# Designing a minibinder against a DUF7478 protein

The target is a DUF7478 domain-containing protein from Chondromyces crocatus, and the sequence here may be just one domain of it.

Target sequence: MCYSTCTTATDCVEANAPPLFDADNFACNQGRCENLGCKTTAECTATFGSQNFVCAQVPGSSYRACYETCTTAADCVEANAPPLFDADNFACNQGRCENLGCKTTAECTATFGSQNFVCEQVSGETYRACYQTCKAAADCVAPNAPSLFDADNYACDQGRCVETGCNTTAECTSTLKVQNVVCE

The starting binder, 69 residues long: MKEVYVYAGGRKYRAPREKFIELLEFAIPRARIQYSRSLKAYLVDSRDLGILYEIEAKMRELGFEEVPN

The predicted pose of the binder on its target:
């Protein structure tokens, strides 16, 4: 994974960062920036300019996210949503819009206009994602892919494209065009 | 309209819907995505700053334009 490096949390922020991404939203943990997410609902409303958010902990994680508030799952969807993002792909859980992911492979193929996807559960989560299908890691990459996203950064795992992450810091710095990152 | 608004890294962008679909191919499962009716925009989020850098780099490659909040 490409991680931002730091001495203090202020090293993790850009100049003029939005309220959600200022220094109190990060920890500098063993020289690496850790994104804590939002601290308060006010940070969500200040960043987005809307009162229809709540800052809440992501289930099973120390990360906190800004959630759109809702009464029903229909409140969480665009009128002309792609099949992957319609009302049956969301729950209104305790007044918060929760993305459940795909229900079926057909939702993935309909959304992307391609048969080269499969809907499967993300390992260790209840969320389900559209995975690109493959026969080899080379099937997972675009022509002329940058070094961070070329074939040695993917595995074709049981017919699914799985990102394996960076191999070198140079992949991170050259592709992301930032100097304060490391591969770990 | 045929355009979609997207927040990533706390910044607001717009692009044709077709480019948003291309972004989704890249972003799933790297990032989590929700829609805000109040903002009329999608929100693309990750705990990992590296993933957010990747998403915003991909958005620039696809021709997303940053717009005022």
């Amino acid at each position: 994974m490409c991680y931002s490096t730091c001495t203090t949390a202020t090293d993790c922020v850009e100049a003029n960062a939005p309220p959600l991404f200022d220094a109190d939203n990060f920890a500098c943990n063993q020289g690496r920036c850790e994104n804590l997410g939002c601290k308060t609902t006010a940070e969500c409303t200040a960043t987005f300019g809307s009162q229809n958010f709540v800052c809440a902990q992501v289930p099973g994680s120390s990360y906190r996210a800004c959630y759109e508030t809702c009464t029903t799952a229909a409140d969480c969807v665009e009128a002309n949503a792609p099949p992957l993002f319609d009302a049956d792909n969301f729950a209104c859980n305790q007044g918060r819009c929760e993305n459940l992911g795909c229900k079926t492979t057909a939702e993935c193929t309909a959304t992307f206009g391609s048969q080269n996807f499969v809907c499967e559960q993300v390992s260790g989560e209840t969320y389900r994602a559209c995975y690109q299908t493959c026969k080899a890691a080379a099937d997972c990459v675009a022509p002329n892919a940058p070094s961070l996203f070329d074939a040695d950064n993917y595995a074709c795992d049981q017919g699914r494209c799985v990102e394996t992450g960076c191999n070198t810091t140079a992949e991170c710095t050259s592709t992301l065009k930032v100097q304060n990152v490391v591969c770990e | 309209m045929k355009e979609v608004y997207v927040y990533a890294g706390g910044r607001k962008y717009r692009a044709p819907r077709e480019k948003f679909i291309e972004l989704l191919e890249f972003a799933i499962p790297r990032a989590r995505i929700q829609y805000s009716r109040s903002l009329k925009a999608y929100l693309v989020d990750s705990r990992d700053l590296g993933i957010l850098y990747e998403i915003e780099a991909k958005m620039r490659e696809l021709g997303f334009e940053e717009v005022p909040n």

The site is broad, mixing hydrophobic target residues such as F48, F85, F112 and F149 with acidic ones such as E68, D75, E78 and E163. All structures and binding outcomes here are computed, and none has been checked by experiment.

## R17V and L49F

The binder's R17 forms a salt bridge with target E78, and L49, in the second helix, rests on target F26. Should we worry that R17V and L49F might wreck binding?

Yes, predicted binding is far worse, and the start remains the running best. No reliable pose emerges, so lost charge and added bulk are only possible explanations.

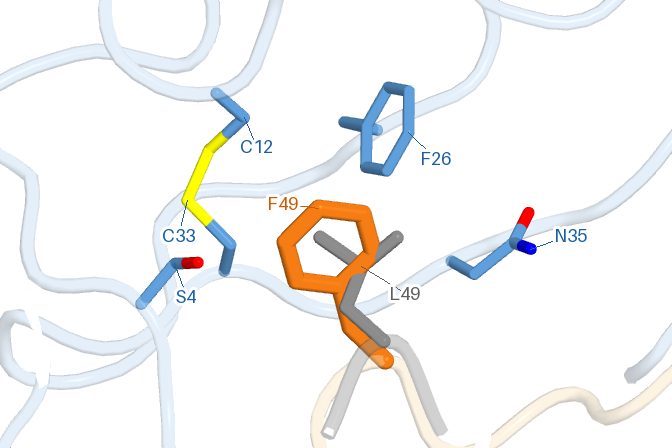
L49F near target F26, C33 and N35, with the old side chain gray, the new one orange and target residues blue. Each close-up shows one of several predicted models, with close polar atoms joined by dashes; the text follows the consensus of the predictions, so the two can differ.

## R17F, I21Y, R32Y and I33V

In the first helix, R17 pairs with target E78 and I21 meets target P82, T111 and F112. In the third strand, R32 pairs with target E125 and I33 touches target F85. True or false: this variant binds less tightly than the running best?

True, it is predicted to bind far less tightly. Its placement is too uncertain to reveal which replacement matters.

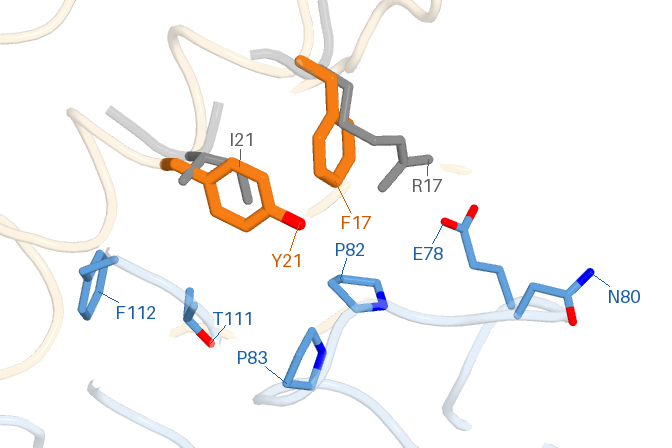
I21Y and R17F near target E78, P82, T111 and F112.

## R37N and S38D

In a binder loop, R37 forms a salt bridge with target D75, and S38 hydrogen-bonds to target S50 and E68. What do R37N and S38D do to the strength of the complex?

They weaken it, by prediction. There is no trustworthy pose, but trading a positive charge for a negative one plausibly suits this acidic patch poorly.

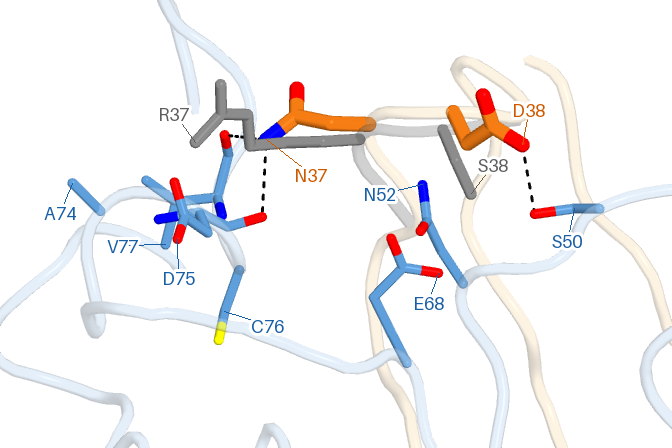
R37N and S38D near target S50, E68 and D75.

## G9L and R47A

Both are loop positions. G9 grazes target P18 and F21, while R47 pairs with target E34, hydrogen-bonds to N35, S61 and S62, and touches Y63. True or false: G9L and R47A make a weaker binder?

False, predicted binding is stronger, and this becomes the running best. L9 settles against target F21, while A47 keeps only the Y63 contact. The new hydrophobic contact may outweigh the lost polar ones, though the replacements are not tested separately.

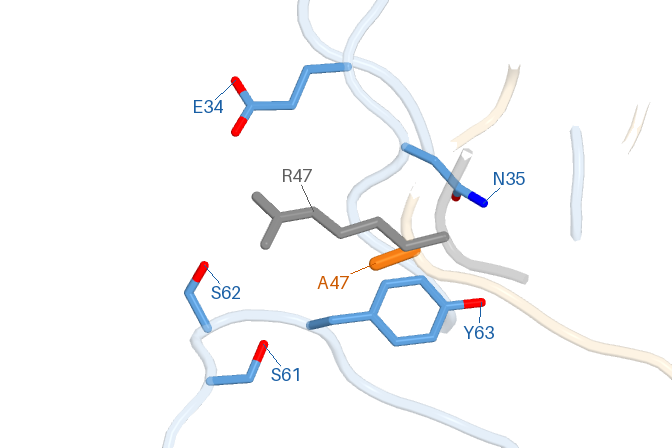
R47A near target E34, N35, S61, S62 and Y63.

## K2Q, I21L and E54L

K2 brushes target N80, and I21 meets target P82, T111 and F112. E54, in the second helix, touches target F149 near the like charge of E163. Should we expect these replacements to leave binding intact, or change it?

The prediction is a change for the worse. Q2 makes no lasting contact, and L54 adds target L176, but L21 keeps only P82. Isoleucine's shape may fit that patch better.

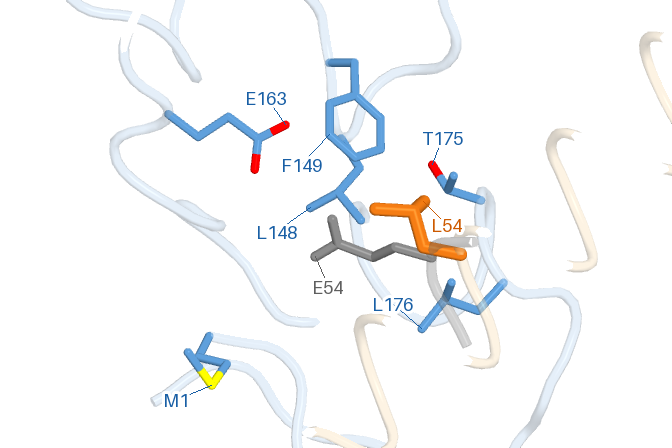
E54L near target F149, E163 and L176.

## Y7K, P29A, S38T and L39V

Y7, in the first strand, lies against target F48, and P29, in the first helix, against target A129 and Y131. S38 hydrogen-bonds to target S50 and E68, while L39 covers target F48, S50 and F53. Might these replacements wreck binding?

Binding is indeed predicted to worsen. K7 hardly reaches target F48, A29 loses A129, T38 loses E68, and V39 keeps only F53. These losses probably add up.

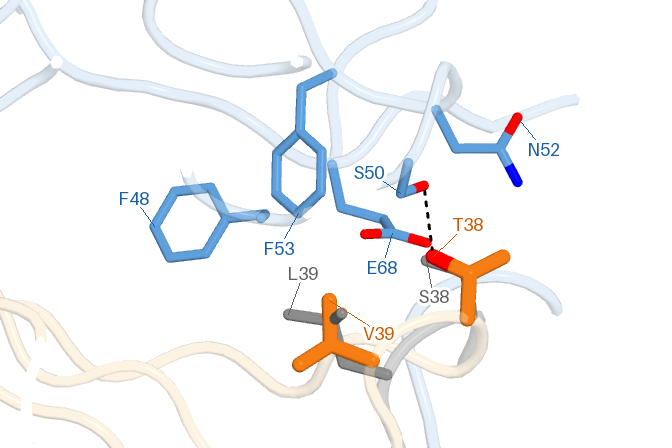
S38T and L39V near target F48, S50, F53 and E68.

## R37M and Y53F

R37 pairs with target D75. Y53, in the second helix, hydrogen-bonds to target E14 and touches L176 and V178. True or false: this variant binds less tightly than the running best?

True, in the model. Both new side chains keep their packing, but the salt bridge and the E14 hydrogen bond disappear. Hydrophobic bulk alone seems insufficient at one or both positions.

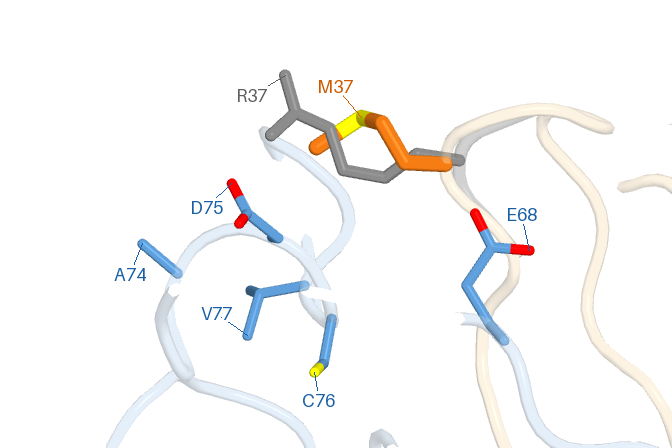
R37M near target E68 and D75.

## L39Y, E54K and A57R

L39 covers target F48, S50 and F53. In the second helix, E54 meets target F149 near E163, and A57 touches target F149, T175 and L176. What do these replacements do to the complex's strength?

Nothing notable is predicted, and the running best stands. K54 gains a salt bridge with target E163 and R57 hydrogen-bonds to the target's T175 backbone, but R57 leaves F149 and L176, and Y39 keeps only F48. Gains and losses may cancel.

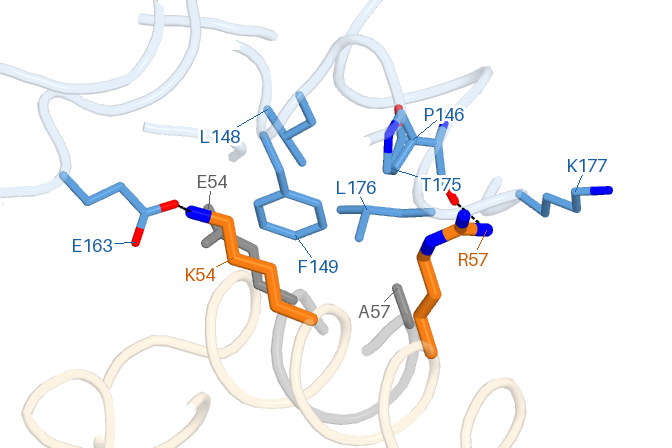
E54K and A57R near target F149, E163 and T175.

## R32K, S38K and A47R

R32 pairs with target E125 and touches Y127, S38 hydrogen-bonds to target S50 and E68, and A47 rests on target Y63. True or false: these replacements make a weaker binder?

True, it is expected to be weaker. K32 keeps its partners and R47 adds a hydrogen bond to target S61, but K38 loses its bonds to S50 and E68. That loss is a likely contributor.

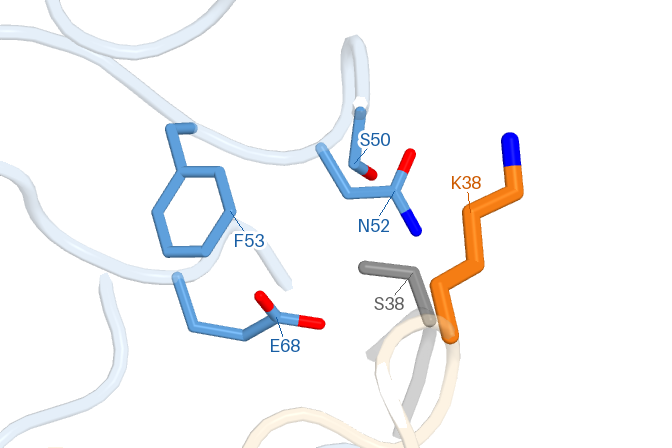
S38K near target S50, N52 and E68.

## K2R, R30L and A47E

K2 skims target N80, R30 in the first helix forms a salt bridge with target E163, and A47 touches target Y63. Should we expect binding to stay intact, or change?

It changes for the better in the prediction, giving a new running best. R2 has no stable partner, L30 still lies against target E163, and E47 adds a hydrogen bond to target S61. The binder's I28 also gains target L84 and F85. The contacts single out no cause, but the E163 salt bridge appears dispensable.

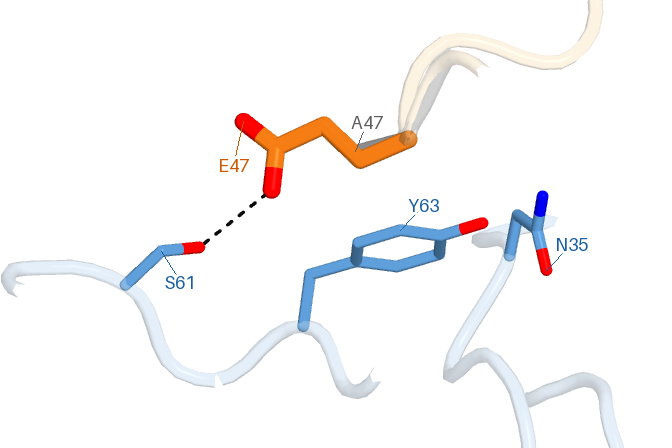
A47E near target S61 and Y63.

## Y7R, R17Y, E25A and Q34N

Y7 touches target F48, and R17 engages target E78, N80 and P82. E25, in the first helix, meets target F112 and F117, while Q34, in the third strand, hydrogen-bonds to the target backbone at C66 and E68. Should we worry about replacing them?

No, predicted binding improves, and this becomes the running best. R7, Y17 and A25 retain target F48, P82 and the F112/F117 pair, respectively, while N34 makes only glancing contact. The binder's R2 now hydrogen-bonds to the target's N80 backbone. Removing a charge beside two phenylalanines may help, though E25A is never tested alone.

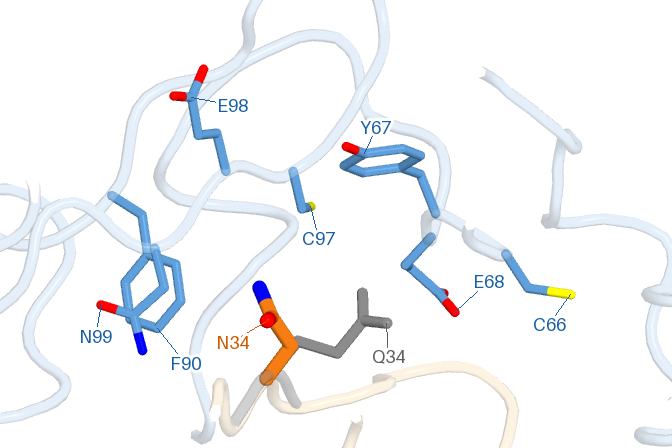
Q34N near target C66, E68 and N99.

## P29A and S46N

P29 rests on target Y131, and the loop residue S46 makes a backbone hydrogen bond with target N35. True or false: this variant binds less tightly than the running best?

True, according to the model. A29 still meets target Y131, but N46 loses the N35 bond, and the binder's I28 slips off target A129. Proline may help shape this stretch of helix.

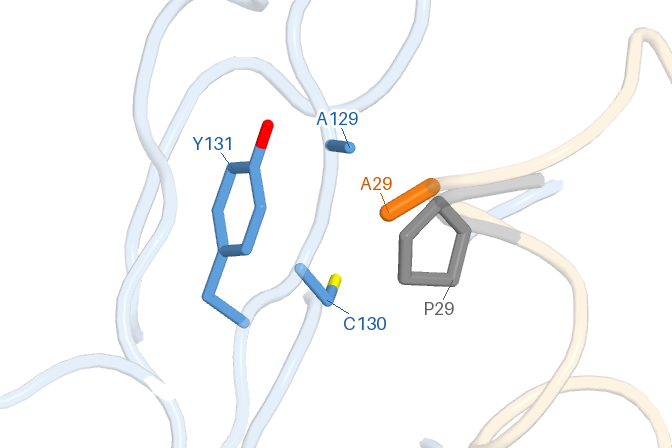
P29A near target A129, C130 and Y131.

## Y42F and E47L

Y42, in the fourth strand, hydrogen-bonds to target E78 and lies against E78 and F85. E47 hydrogen-bonds to target S61 and touches Y63. What do these replacements do to the complex's strength?

They are predicted to weaken it greatly. F42 keeps only target F85, and L47 only Y63. Both lost hydrogen bonds may matter, although alanine at 47 managed without one earlier.

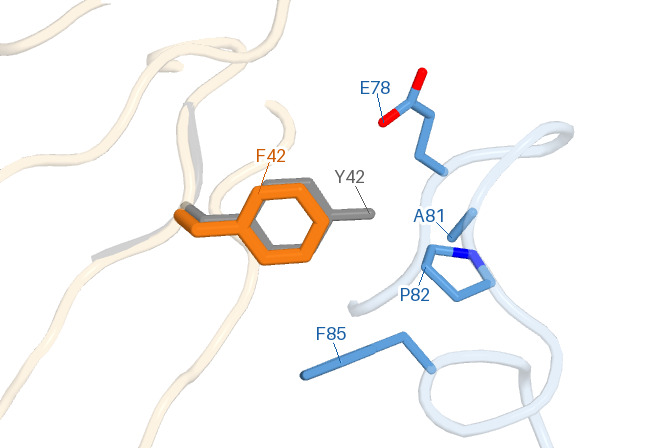
Y42F near target E78 and F85.

## R2E and Y53R

R2 now pairs with target E78 and hydrogen-bonds to the N80 backbone, while Y53 rests on target L176. True or false: R2E and Y53R make a weaker binder?

True, the computed binding is weaker. R53 keeps L176 and gains polar bonds to target S4 and E14, but E2 puts a negative charge beside target E78. That repulsion may outweigh the gains.

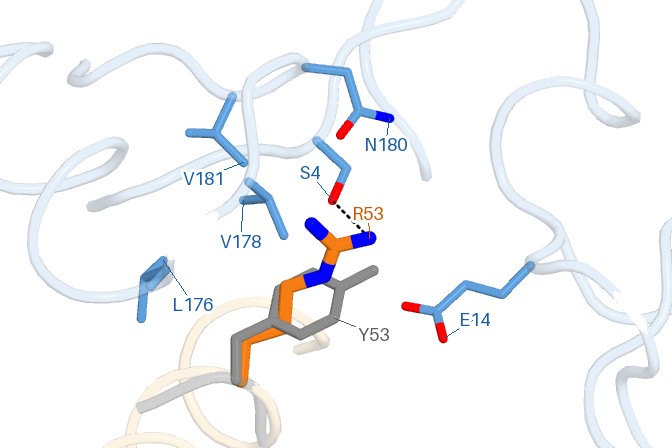
Y53R near target S4, E14 and L176.

## Y42F and S46D

Y42 hydrogen-bonds to target E78 and touches F85, and the backbone of S46 bonds to target N35. Should we expect these replacements to leave binding intact, or change it?

Expect a change for the worse. D46 preserves its backbone bond, while F42 again loses target E78. This points toward the tyrosine hydroxyl, though Y42F is never tried by itself.

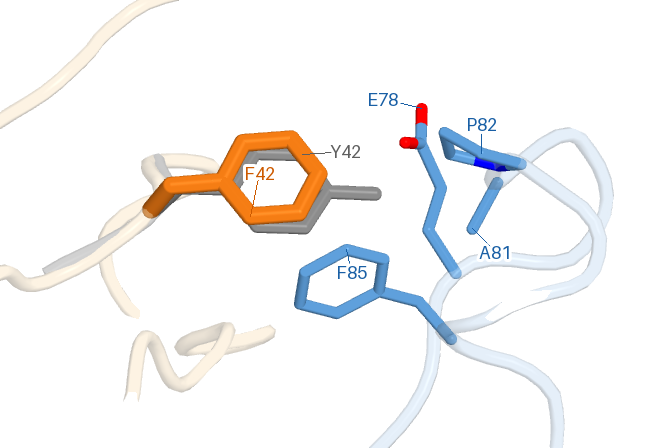
Y42F beside target E78, P82 and F85.

## L30H and I51V

L30 lies against target E163, and I51, in the second helix, against target M1. Might L30H and I51V wreck binding?

They do harm predicted binding. H30 only grazes E163, and the shorter V51 loses steady contact, so looser packing is the likely cost.

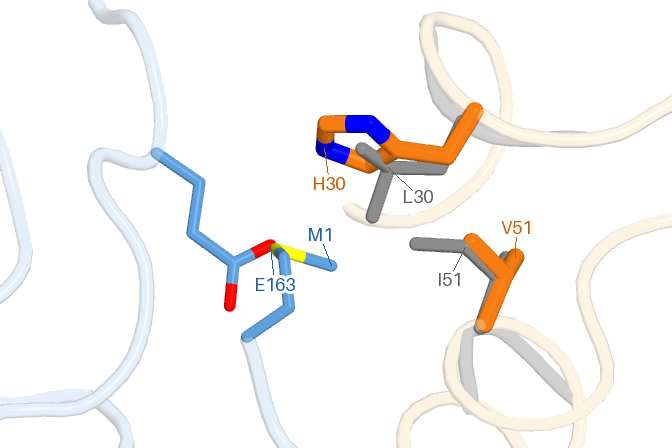
L30H and I51V near target M1 and E163.

## What this target wants

The best design overall carries K2R, Y7R, G9L, R17Y, E25A, R30L, Q34N and R47E. It has a confidently modelled interface and is predicted to bind far better than the start.

Final sequence: MREVYVRALGRKYRAPYEKFIELLAFAIPLARINYSRSLKAYLVDSEDLGILYEIEAKMRELGFEEVPN

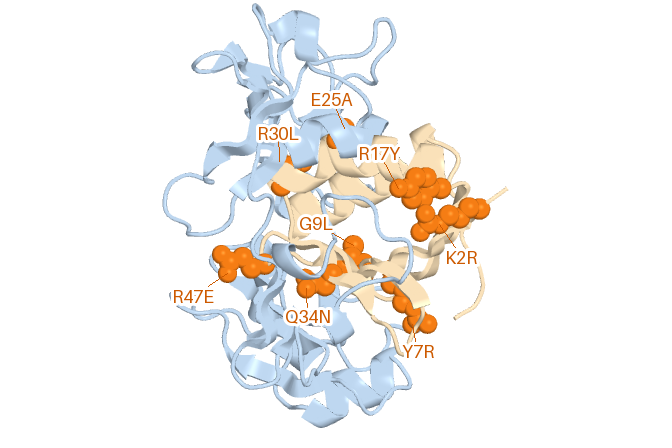
The whole final complex, with the target pale blue, the binder pale orange and side chains that differ from the start as orange spheres.

Since replacements came in groups, each preference is an inference. The predictions favor hydrophobic binder residues against the target's aromatics: L9 on F21, I21 and A25 on F112, L24, I28 and I33 on F85, P29 on Y131, L39 and L43 on F48 and F53, and F26 and A57 on F149.

At the acidic patches, they favor the binder's R2 and Y42 beside target E78, R37 beside D75, and a small serine at 38 bonding to S50 and E68. Glutamate at binder position 47 suits target S61 and Y63, though not every salt bridge needs keeping.

They argue against negative charge at binder positions 2 and 38, removing Y42's hydroxyl or R37's charge, and reshaping or trimming I21, P29, L39 and I51.